# Fitting a minibinder to a HEPN domain protein

A phenylalanine stands out on one helix of the target, a HEPN domain-containing protein from Alphaproteobacteria. The site around it mixes nonpolar side chains with charged ones, and the binder is an 84-residue helical miniprotein. All structures and binding effects described here are predicted, and none is measured.

Target sequence: MAEAYNQSALRHYFDSEKLADLGRFDNAGHLIGFAAECALKHAFAIMEPVNSPRVHLPDLANALLKHVKSRNSQETALRNLLAQTKGGFFDDWRVAARYEIDGLVDQATYRKWRGLAQRAIGAAGLRP

Starting binder: SAEEIAEEKAREMIEDAGGELVVPGLTDEQLTERLVEKALERFEEKKAEDPEAVSSDEKLKRFLNMQFMFILPEVIAEAEAEAA

This is the structural model for those sequences.
């Protein structure tokens, strides 16, 4: 279970980087959001193993924030990331964006999301 | 060089955070130095264990990029303990 989220988060992250290298930021942005979701779903599985979250970002981050207790350094880092991200954690990201026209995601937006996803992977307790 | 690649990736991580990556008691330069130090330590361990995994610049960049995800919370925790 945790290993599957580890593999999926990293796959989406690095695939997004390859698309971004080609200038394909709409799909790179879509994949980077899924990388962040995999990290948060891993954290959810640790905290609430019998519940399966069925929501996407940004709602997924808000749902997880209700369960984080800051009882250790990992939970503290995750809570800080989710609660203190300026503009909200992936608040401008939408799973439905896959139906939109090209050109909605620029490099600056992608790099912002990539930074958030990278920090989420580290804070969620994923293992390389 | 592995040090140059590690420094580039560490600075990129800090840039991507847009000023939101604040580590107690450390400047961005000090944070970069700590990140690079740990990254090179992990590089040397991986090279000893499986040299083919880091045998090209492309493989090395991928390895270090992945390691920085996990090095960052380690450095933050250490800096917080030092500030306590």
């Amino acid at each position: 279970m945790a290993e599957a989220y580890n593999q999926s988060a990293l796959r989406h992250y690095f695939d997004s980087e390859k698309l971004a290298d080609l200038g394909r930021f709409d799909n790179a942005g879509h994949l980077i959001g899924f990388a962040a979701e995999c990290a948060l779903k891993h954290a959810f599985a640790i905290m609430e193993p019998v519940n399966s979250p069925r929501v996407h970002l940004p709602d997924l981050a808000n749902a997880l924030l209700k369960h984080v207790k800051s009882r250790n350094s990992q939970e503290t880092a995750l809570r800080n990331l989710l609660a203190q991200t300026k503009g909200g954690f992936f608040d401008d990201w939408r799973v439905a964006a896959r139906y939109e026209i090209d050109g909605l995601v620029d490099q600056a937006t992608y790099r912002k999301w990539r930074g958030l996803a990278q920090r989420a992977i580290g804070a969620a307790g994923l293992r390389p | 060089s592995a040090e140059e690649i590690a420094e580039e990736k560490a600075r990129e991580m800090i840039e991507d955070a847009g000023g939101e990556l604040v580590v107690p008691g450390l400047t961005d330069e000090q944070l970069t130095e700590r990140l690079v130090e740990k990254a090179l330590e992990r590089f040397e361990e991986k090279k000893a264990e499986d040299p083919e995994a880091v045998s090209s610049d492309e493989k090395l960049k991928r390895f270090l990029n992945m390691q920085f995800m996990f090095i960052l919370p380690e450095v933050i925790a250490e800096a917080e303990a030092e500030a306590a």

Each step mutates the template, the best design so far, and is compared with it. Mutated residues always belong to the binder, and the residues they touch belong to the target.

## The nonpolar patch and its charged rim

Q: Binder Asp16 forms salt bridges with target Arg111 and Arg114, Arg62 rests on Phe14, and Met69 lies against Leu10, Tyr13, Phe14 and Ile121. What follows from aspartate 16 to alanine, arginine 62 to asparagine and methionine 69 to phenylalanine?

A: The design ranks far lower, with no reliable placement on the target. Lost charge pairing or a rigid ring replacing a flexible chain could be responsible.

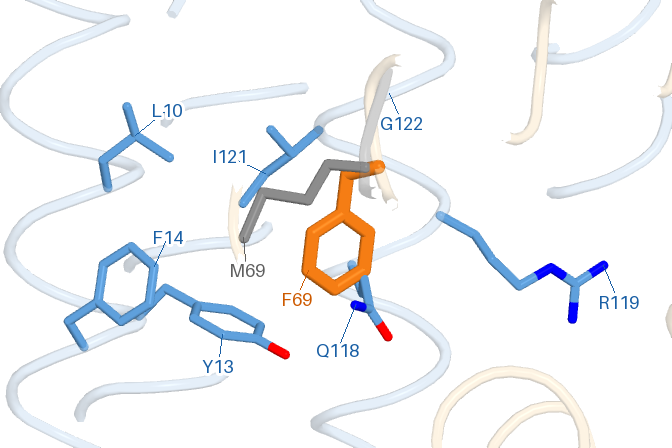
Methionine 69 to phenylalanine, overlaid on the template's pose near target Phe14 and Ile121, with the old side chain gray, the new orange and the target blue. Only one of the repeated predictions is pictured each time, with dashes for its possible hydrogen bonds; only those that persist from model to model count as bonds in the text.

Q: Binder Glu20 hydrogen-bonds to the backbone of target Lys86, Leu21 grazes Arg119, and Phe70 covers Ile121, Gly122 and Leu126 through Pro128. How do glutamate 20 to lysine, leucine 21 to valine and phenylalanine 70 to alanine fare?

A: The modelled interface deteriorates sharply, and the pose becomes uncertain. Lysine may be repelled by target Lys86, while alanine offers little surface for packing.

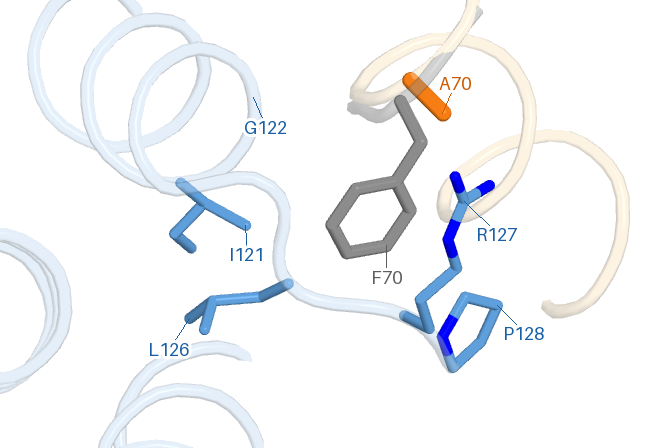
Phenylalanine 70 to alanine, near target Ile121, Leu126 and Pro128.

Q: Binder Glu12 pairs with target Arg114, Met66 touches Phe14 and Pro128, and Met69 sits on the nonpolar patch. What about glutamate 12 to glutamine, methionine 66 to phenylalanine and methionine 69 to aspartate?

A: By the model, this design is much less likely to bind, and no dependable pose emerges. Burying aspartate among nonpolar groups is one plausible cost.

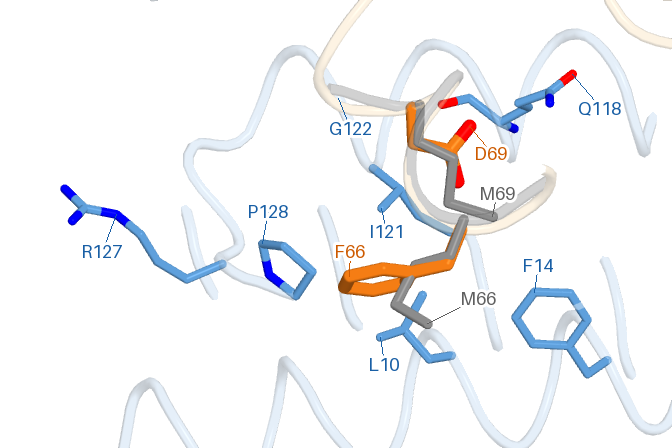
Methionine 69 to aspartate and methionine 66 to phenylalanine, overlaid on the template's pose near target Phe14 and Ile121.

Q: Binder Leu21 brushes target Arg119, Asn65 touches Phe14 and hydrogen-bonds to Glu17, and Phe70 lies by Leu126. What comes of leucine 21 to glutamine, asparagine 65 to glutamine and phenylalanine 70 to arginine?

A: The set is predicted to weaken binding greatly. Without a trustworthy pose, there are no contacts to show which mutation matters.

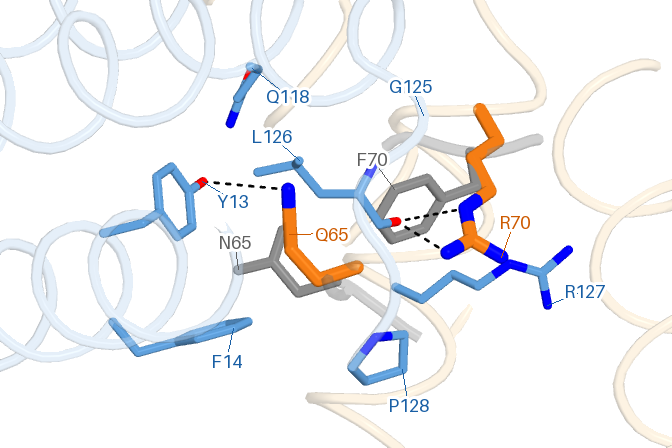
Phenylalanine 70 to arginine and asparagine 65 to glutamine, near target Phe14 and Pro128.

Q: What does glutamate 12 to glutamine do alone, given the glutamate's salt bridge with target Arg114?

A: The ranking is essentially unchanged, and the template stays. Glutamine still lies against Arg114, which suggests the charge here is dispensable.

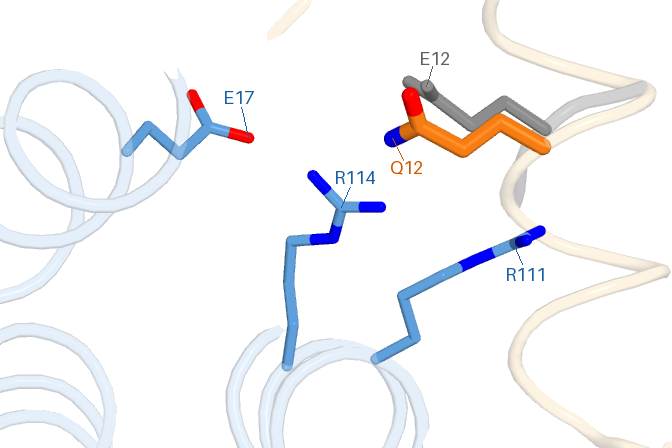
Glutamate 12 to glutamine, near target Glu17, Arg111 and Arg114.

Q: Binder Glu20 meets target Lys86, while Met69 and Phe70 flank Ile121. How does the model treat glutamate 20 to methionine, methionine 69 to glycine and phenylalanine 70 to methionine?

A: The design ranks lower and cannot be placed with confidence. Glycine removes a packing side chain and may also loosen the helix.

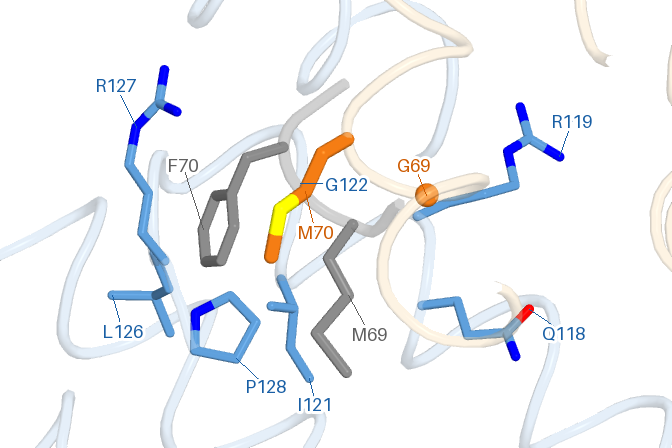
Phenylalanine 70 to methionine and methionine 69 to glycine, near target Ile121 and Leu126.

Q: Binder Glu15 and Asp16 both pair with target Arg111, and Met66 touches Phe14 and Pro128. What happens with glutamate 15 to tryptophan, aspartate 16 to glutamate and methionine 66 to alanine?

A: The modelled interaction gets much weaker, leaving the pose unresolved. Disturbing charge pairing and nonpolar packing together may be too much.

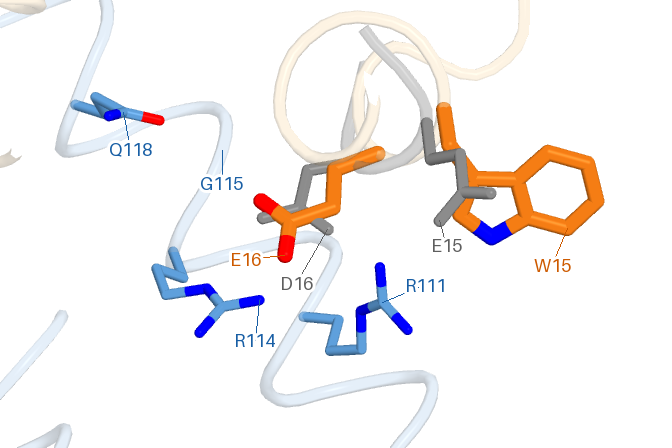
Aspartate 16 to glutamate and glutamate 15 to tryptophan, overlaid on the template's pose near target Arg111 and Arg114.

## Around target Phe14 and Ile121

Q: Binder Met13 touches target Gln118, while Arg62 and Met66 lean on Phe14. Where do methionine 13 to tyrosine, arginine 62 to glutamine and methionine 66 to phenylalanine lead?

A: They lead to a far lower rank and no convincing pose. The added rings may crowd the interface, though neither is tested alone.

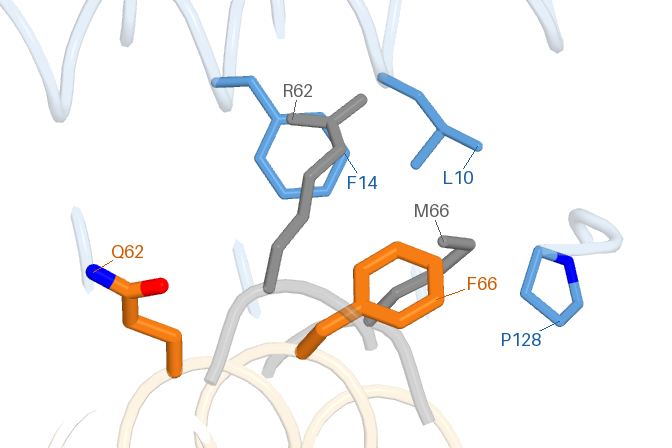
Methionine 66 to phenylalanine and arginine 62 to glutamine, near target Leu10, Phe14 and Pro128.

Q: Binder Asn65 rests on target Phe14 and hydrogen-bonds to Glu17. What is the effect of asparagine 65 to alanine?

A: The modelled interface improves, and this becomes the template. Alanine keeps the Phe14 contact without the hydrogen bond, while binder Met69 loses touch with Phe14. A nonpolar residue that favors helices probably suits this spot beside the ring better than an amide does.

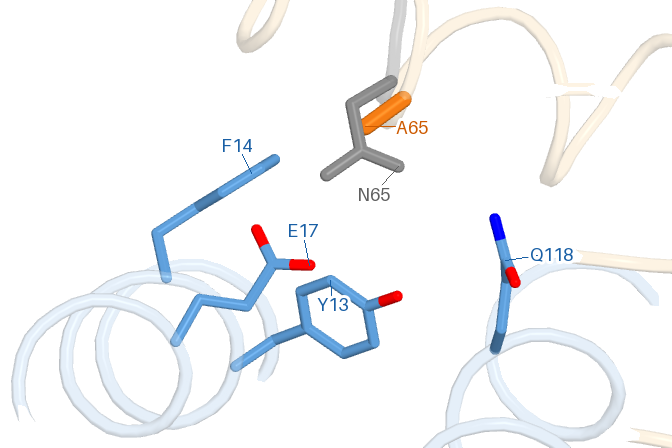
Asparagine 65 to alanine, near target Tyr13, Phe14 and Glu17.

Q: Binder Glu12 and Asp16 pair with target Arg114, and Phe70 covers Ile121 and Leu126. What results from glutamate 12 to glutamine, aspartate 16 to glutamine and phenylalanine 70 to methionine?

A: Binding is predicted to weaken greatly, with no reliable pose. Glutamine 12 was tolerated alone, so suspicion falls on the other mutations or on neutralizing both acids together.

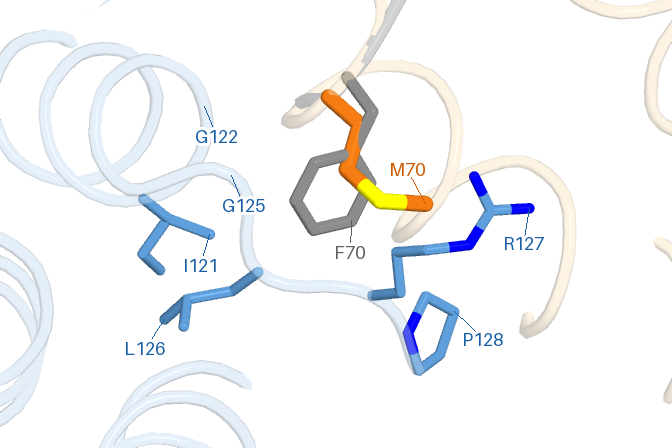
Phenylalanine 70 to methionine, near target Ile121, Leu126 and Pro128.

Q: Binder Phe70 touches target Ile121, Gly122, Leu126 and Pro128. What does phenylalanine 70 to arginine do by itself?

A: The design ranks about level, so the template is retained. Arginine keeps only Pro128, which binder Met69 now also reaches, and binder Pro73 leaves Gly122. The ring appears less necessary than its contacts imply.

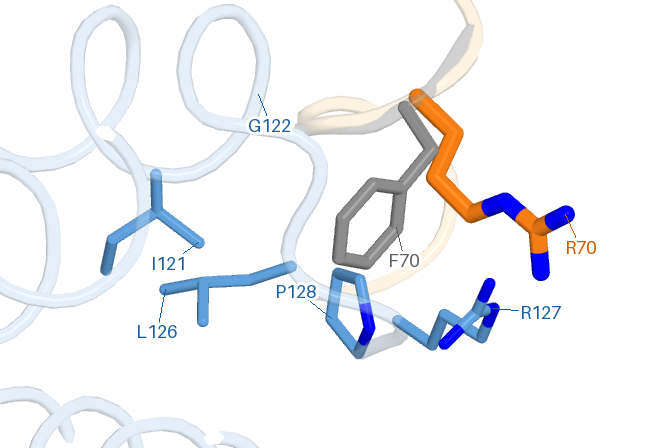
Phenylalanine 70 to arginine, near target Ile121, Leu126 and Pro128.

Q: Binder Met13 touches target Gln118, Asp16 pairs with Arg111 and Arg114, and Met69 meets Leu10, Tyr13, Gln118 and Ile121. How do methionine 13 to isoleucine, aspartate 16 to glutamate and methionine 69 to phenylalanine perform?

A: The modelled interface deteriorates severely, and the binder's position is uncertain. Phenylalanine 69 again accompanies a large drop, but so does a mutation at 16, leaving the cause open.

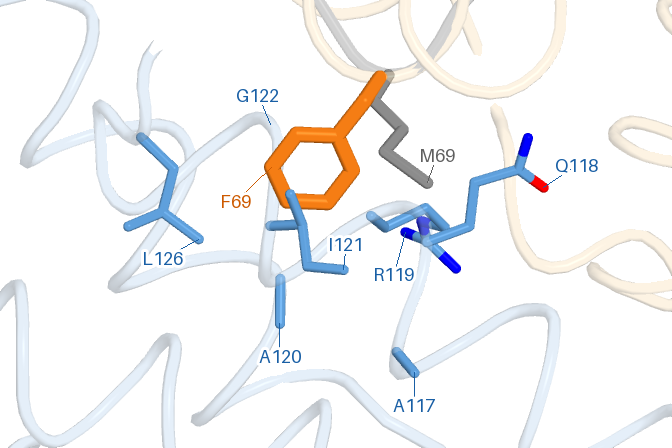
Methionine 69 to phenylalanine, overlaid on the template's pose near target Gln118, Ile121 and Gly122.

## The basic edge and the Phe14 face

Q: Binder Glu15 pairs with target Arg111, Asp16 with Arg111 and Arg114, and Glu20 touches Thr85 and Lys86. What follows from glutamate 15 to aspartate, aspartate 16 to alanine and glutamate 20 to alanine?

A: The model finds binding much less likely and settles on no pose. Stripping acids from a positively charged edge is a reasonable explanation.

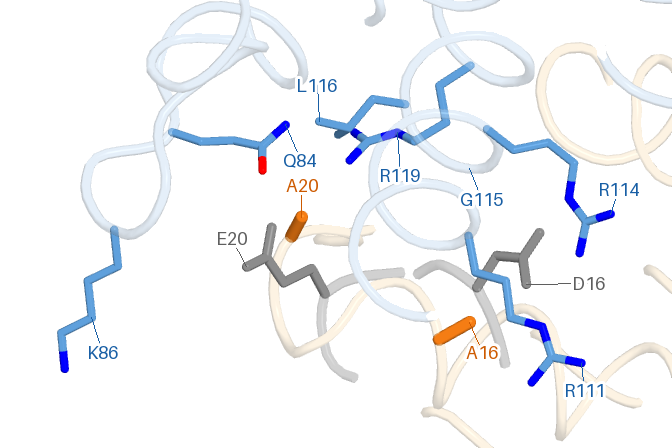
Glutamate 20 to alanine and aspartate 16 to alanine, near target Lys86, Arg111 and Arg114.

Q: Binder Asp16 bridges target Arg111 and Arg114, Arg62 touches Phe14, and Met66 spans Leu10, Phe14 and Pro128. What about aspartate 16 to glutamate, arginine 62 to valine and methionine 66 to valine?

A: The modelled interaction gets weaker. Glu16 preserves the salt bridges, but binder Glu15 loses its own with Arg111. Both valines touch Phe14, yet Val66 misses Leu10 and Pro128, perhaps because it is too short.

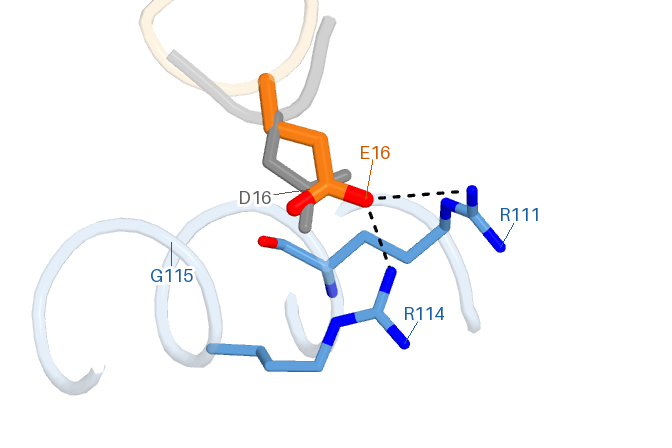
Aspartate 16 to glutamate, near target Arg111, Arg114 and Gly115.

Q: Binder Met13 touches target Gln118, Arg62 touches Phe14, and Gln67 has no lasting contact. What comes of methionine 13 to valine, arginine 62 to tryptophan and glutamine 67 to methionine?

A: The design ranks lower. Val13 keeps Gln118, Trp62 spreads over Phe14, Glu17 and Lys18, and Met67 reaches Pro128. Binder Met69 regains Phe14 as Phe70 loses Gly122. These mostly broader contacts do not explain the decline.

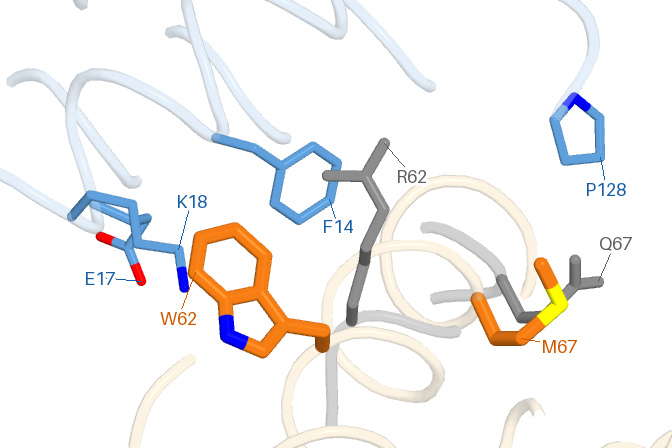
Arginine 62 to tryptophan and glutamine 67 to methionine, near target Phe14, Lys18 and Pro128.

Q: Binder Glu12 pairs with target Arg114 but sits near the like-charged Glu17, Glu20 bonds to the Lys86 backbone, and Met66 spans Leu10, Phe14 and Pro128. How do glutamate 12 to glutamine, glutamate 20 to aspartate and methionine 66 to isoleucine fare?

A: They are predicted to strengthen binding, and all enter the template. Gln12 stays on Arg114, Asp20 touches Lys86 without the hydrogen bond, and Ile66 keeps methionine's partners. Binder Asp16 gains Gly115, although it and Glu15 lose their salt bridges with Arg111. Less repulsion from target Glu17 and a less flexible side chain at 66 may help, but the credit belongs to the set.

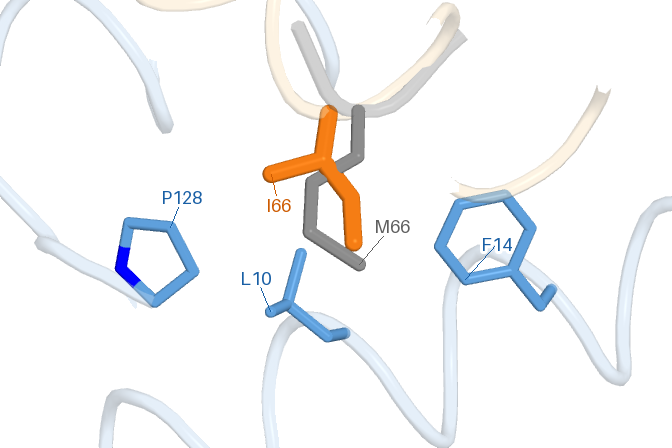
Methionine 66 to isoleucine, near target Leu10, Phe14 and Pro128.

Q: Binder Asp16 pairs with target Arg114 and touches Arg111 and Gly115, Asp20 meets Lys86, and Pro73 skims Gly122 and Ala123. What happens with aspartate 16 to glutamate, aspartate 20 to glutamate and proline 73 to glutamate?

A: By the model, the design is less likely to bind. Glu20 restores the backbone hydrogen bond and Glu73 settles on Gly122 and Ala123, but Glu16 loses Gly115 and binder Met69 loses Gln118. The shorter acid may fit better at 16.

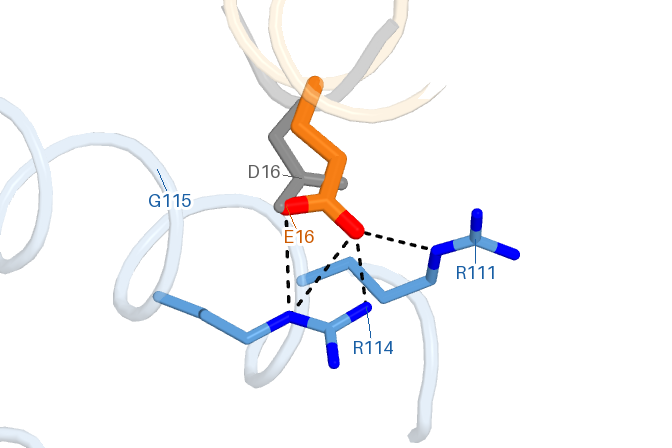
Aspartate 16 to glutamate, near target Arg111, Arg114 and Gly115.

## Between target Tyr13 and Gln118

Q: Binder Met13 touches target Gln118, Ala65 touches Phe14, and Phe70 covers Gly122 and Leu126 through Pro128. What results from methionine 13 to leucine, alanine 65 to leucine and phenylalanine 70 to arginine?

A: The modelled interaction gets much stronger, giving a new template. The binder shifts, and Leu65 nestles among Tyr13, Phe14, Gln118 and Ile121, its backbone hydrogen-bonding to Gln118. Leu13 only grazes Gln118, and Arg70 has no steady partner. Binder Lys9 now pairs with target Glu17, and Gln12 hydrogen-bonds to Tyr13 and Glu17, while Asp20 leaves Lys86, Ile66 leaves Phe14 and Met69 leaves Leu10. Leucine filling the space between the target's helices is the likeliest reason, though this mutation is not isolated.

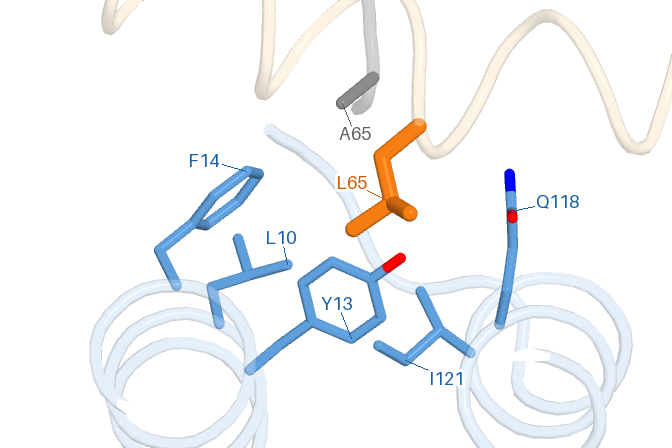
Alanine 65 to leucine, near target Tyr13, Phe14, Gln118 and Ile121.

Q: Binder Gln12 hydrogen-bonds to target Tyr13, Glu17 and Arg114, Leu65 sits between Phe14 and Ile121, and Ile66 touches Leu126 and Pro128. Where do glutamine 12 to glutamate, leucine 65 to alanine and isoleucine 66 to methionine lead?

A: The design ranks far lower, and the pose shifts again. Glu12 pairs with Arg114 but lies close to Glu17, Ala65 retains only Phe14 and the backbone bond to Gln118, and Met66 returns to Leu10, Phe14 and Pro128. The salt bridges to target Arg111 reappear, while binder Lys9 loses Glu17. Since Leu13 and Arg70 remain, they appear insufficient for the previous gain.

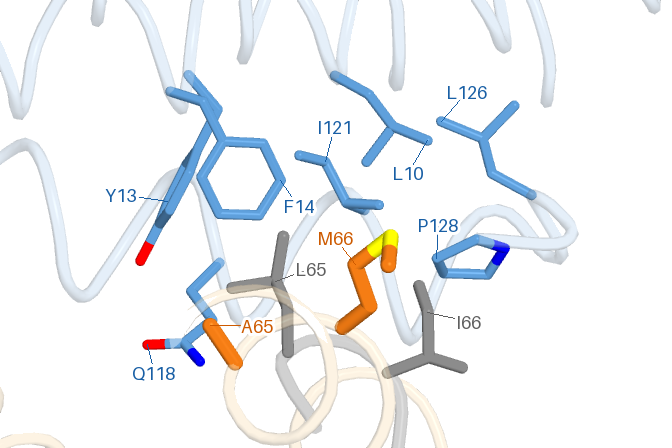
Leucine 65 to alanine and isoleucine 66 to methionine, near target Phe14, Ile121 and Pro128.

## What the target wants

The best design carries Gln12, Leu13, Asp20, Leu65, Ile66 and Arg70. It ranks far higher than the start, and its predicted interface is confident.

Best binder: SAEEIAEEKARQLIEDAGGDLVVPGLTDEQLTERLVEKALERFEEKKAEDPEAVSSDEKLKRFLLIQFMRILPEVIAEAEAEAA

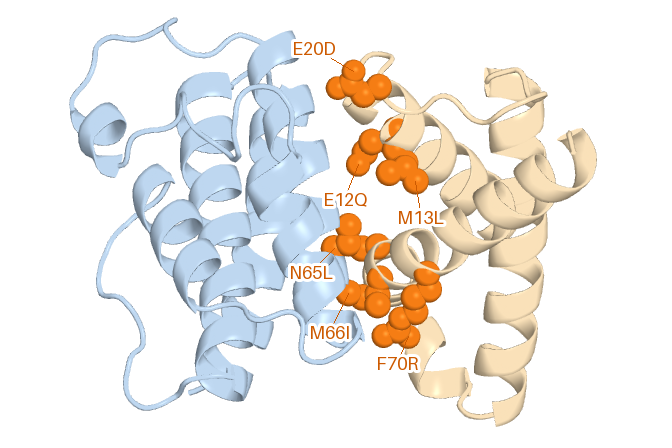
The whole complex, with the target pale blue, the binder pale orange and side chains that differ from the start as orange spheres.

The predictions favor a nonpolar center on the binder's fourth helix. Leucine at 65 lies among target Tyr13, Phe14, Gln118 and Ile121, isoleucine at 66 meets Leu126 and Pro128, and methionine at 69 covers Gln118, Arg119 and Gly122. The long side chains of binder Lys61 and Arg62 flank target Phe14.

On the binder's first helix, they favor polar partners: lysine at 9 for target Glu17, neutral glutamine at 12 between Glu17 and Arg114, and aspartate at 16 for Arg114. Salt bridges to target Arg111 and a ring at binder position 70 appear optional.

They disfavor an amide at 65. Every design that replaces Asp16, Arg62 or Met69, or puts phenylalanine at 66, also ranks lower, although those mutations always come with others. Those changes are best avoided, and extra contacts alone are no guarantee of stronger predicted binding.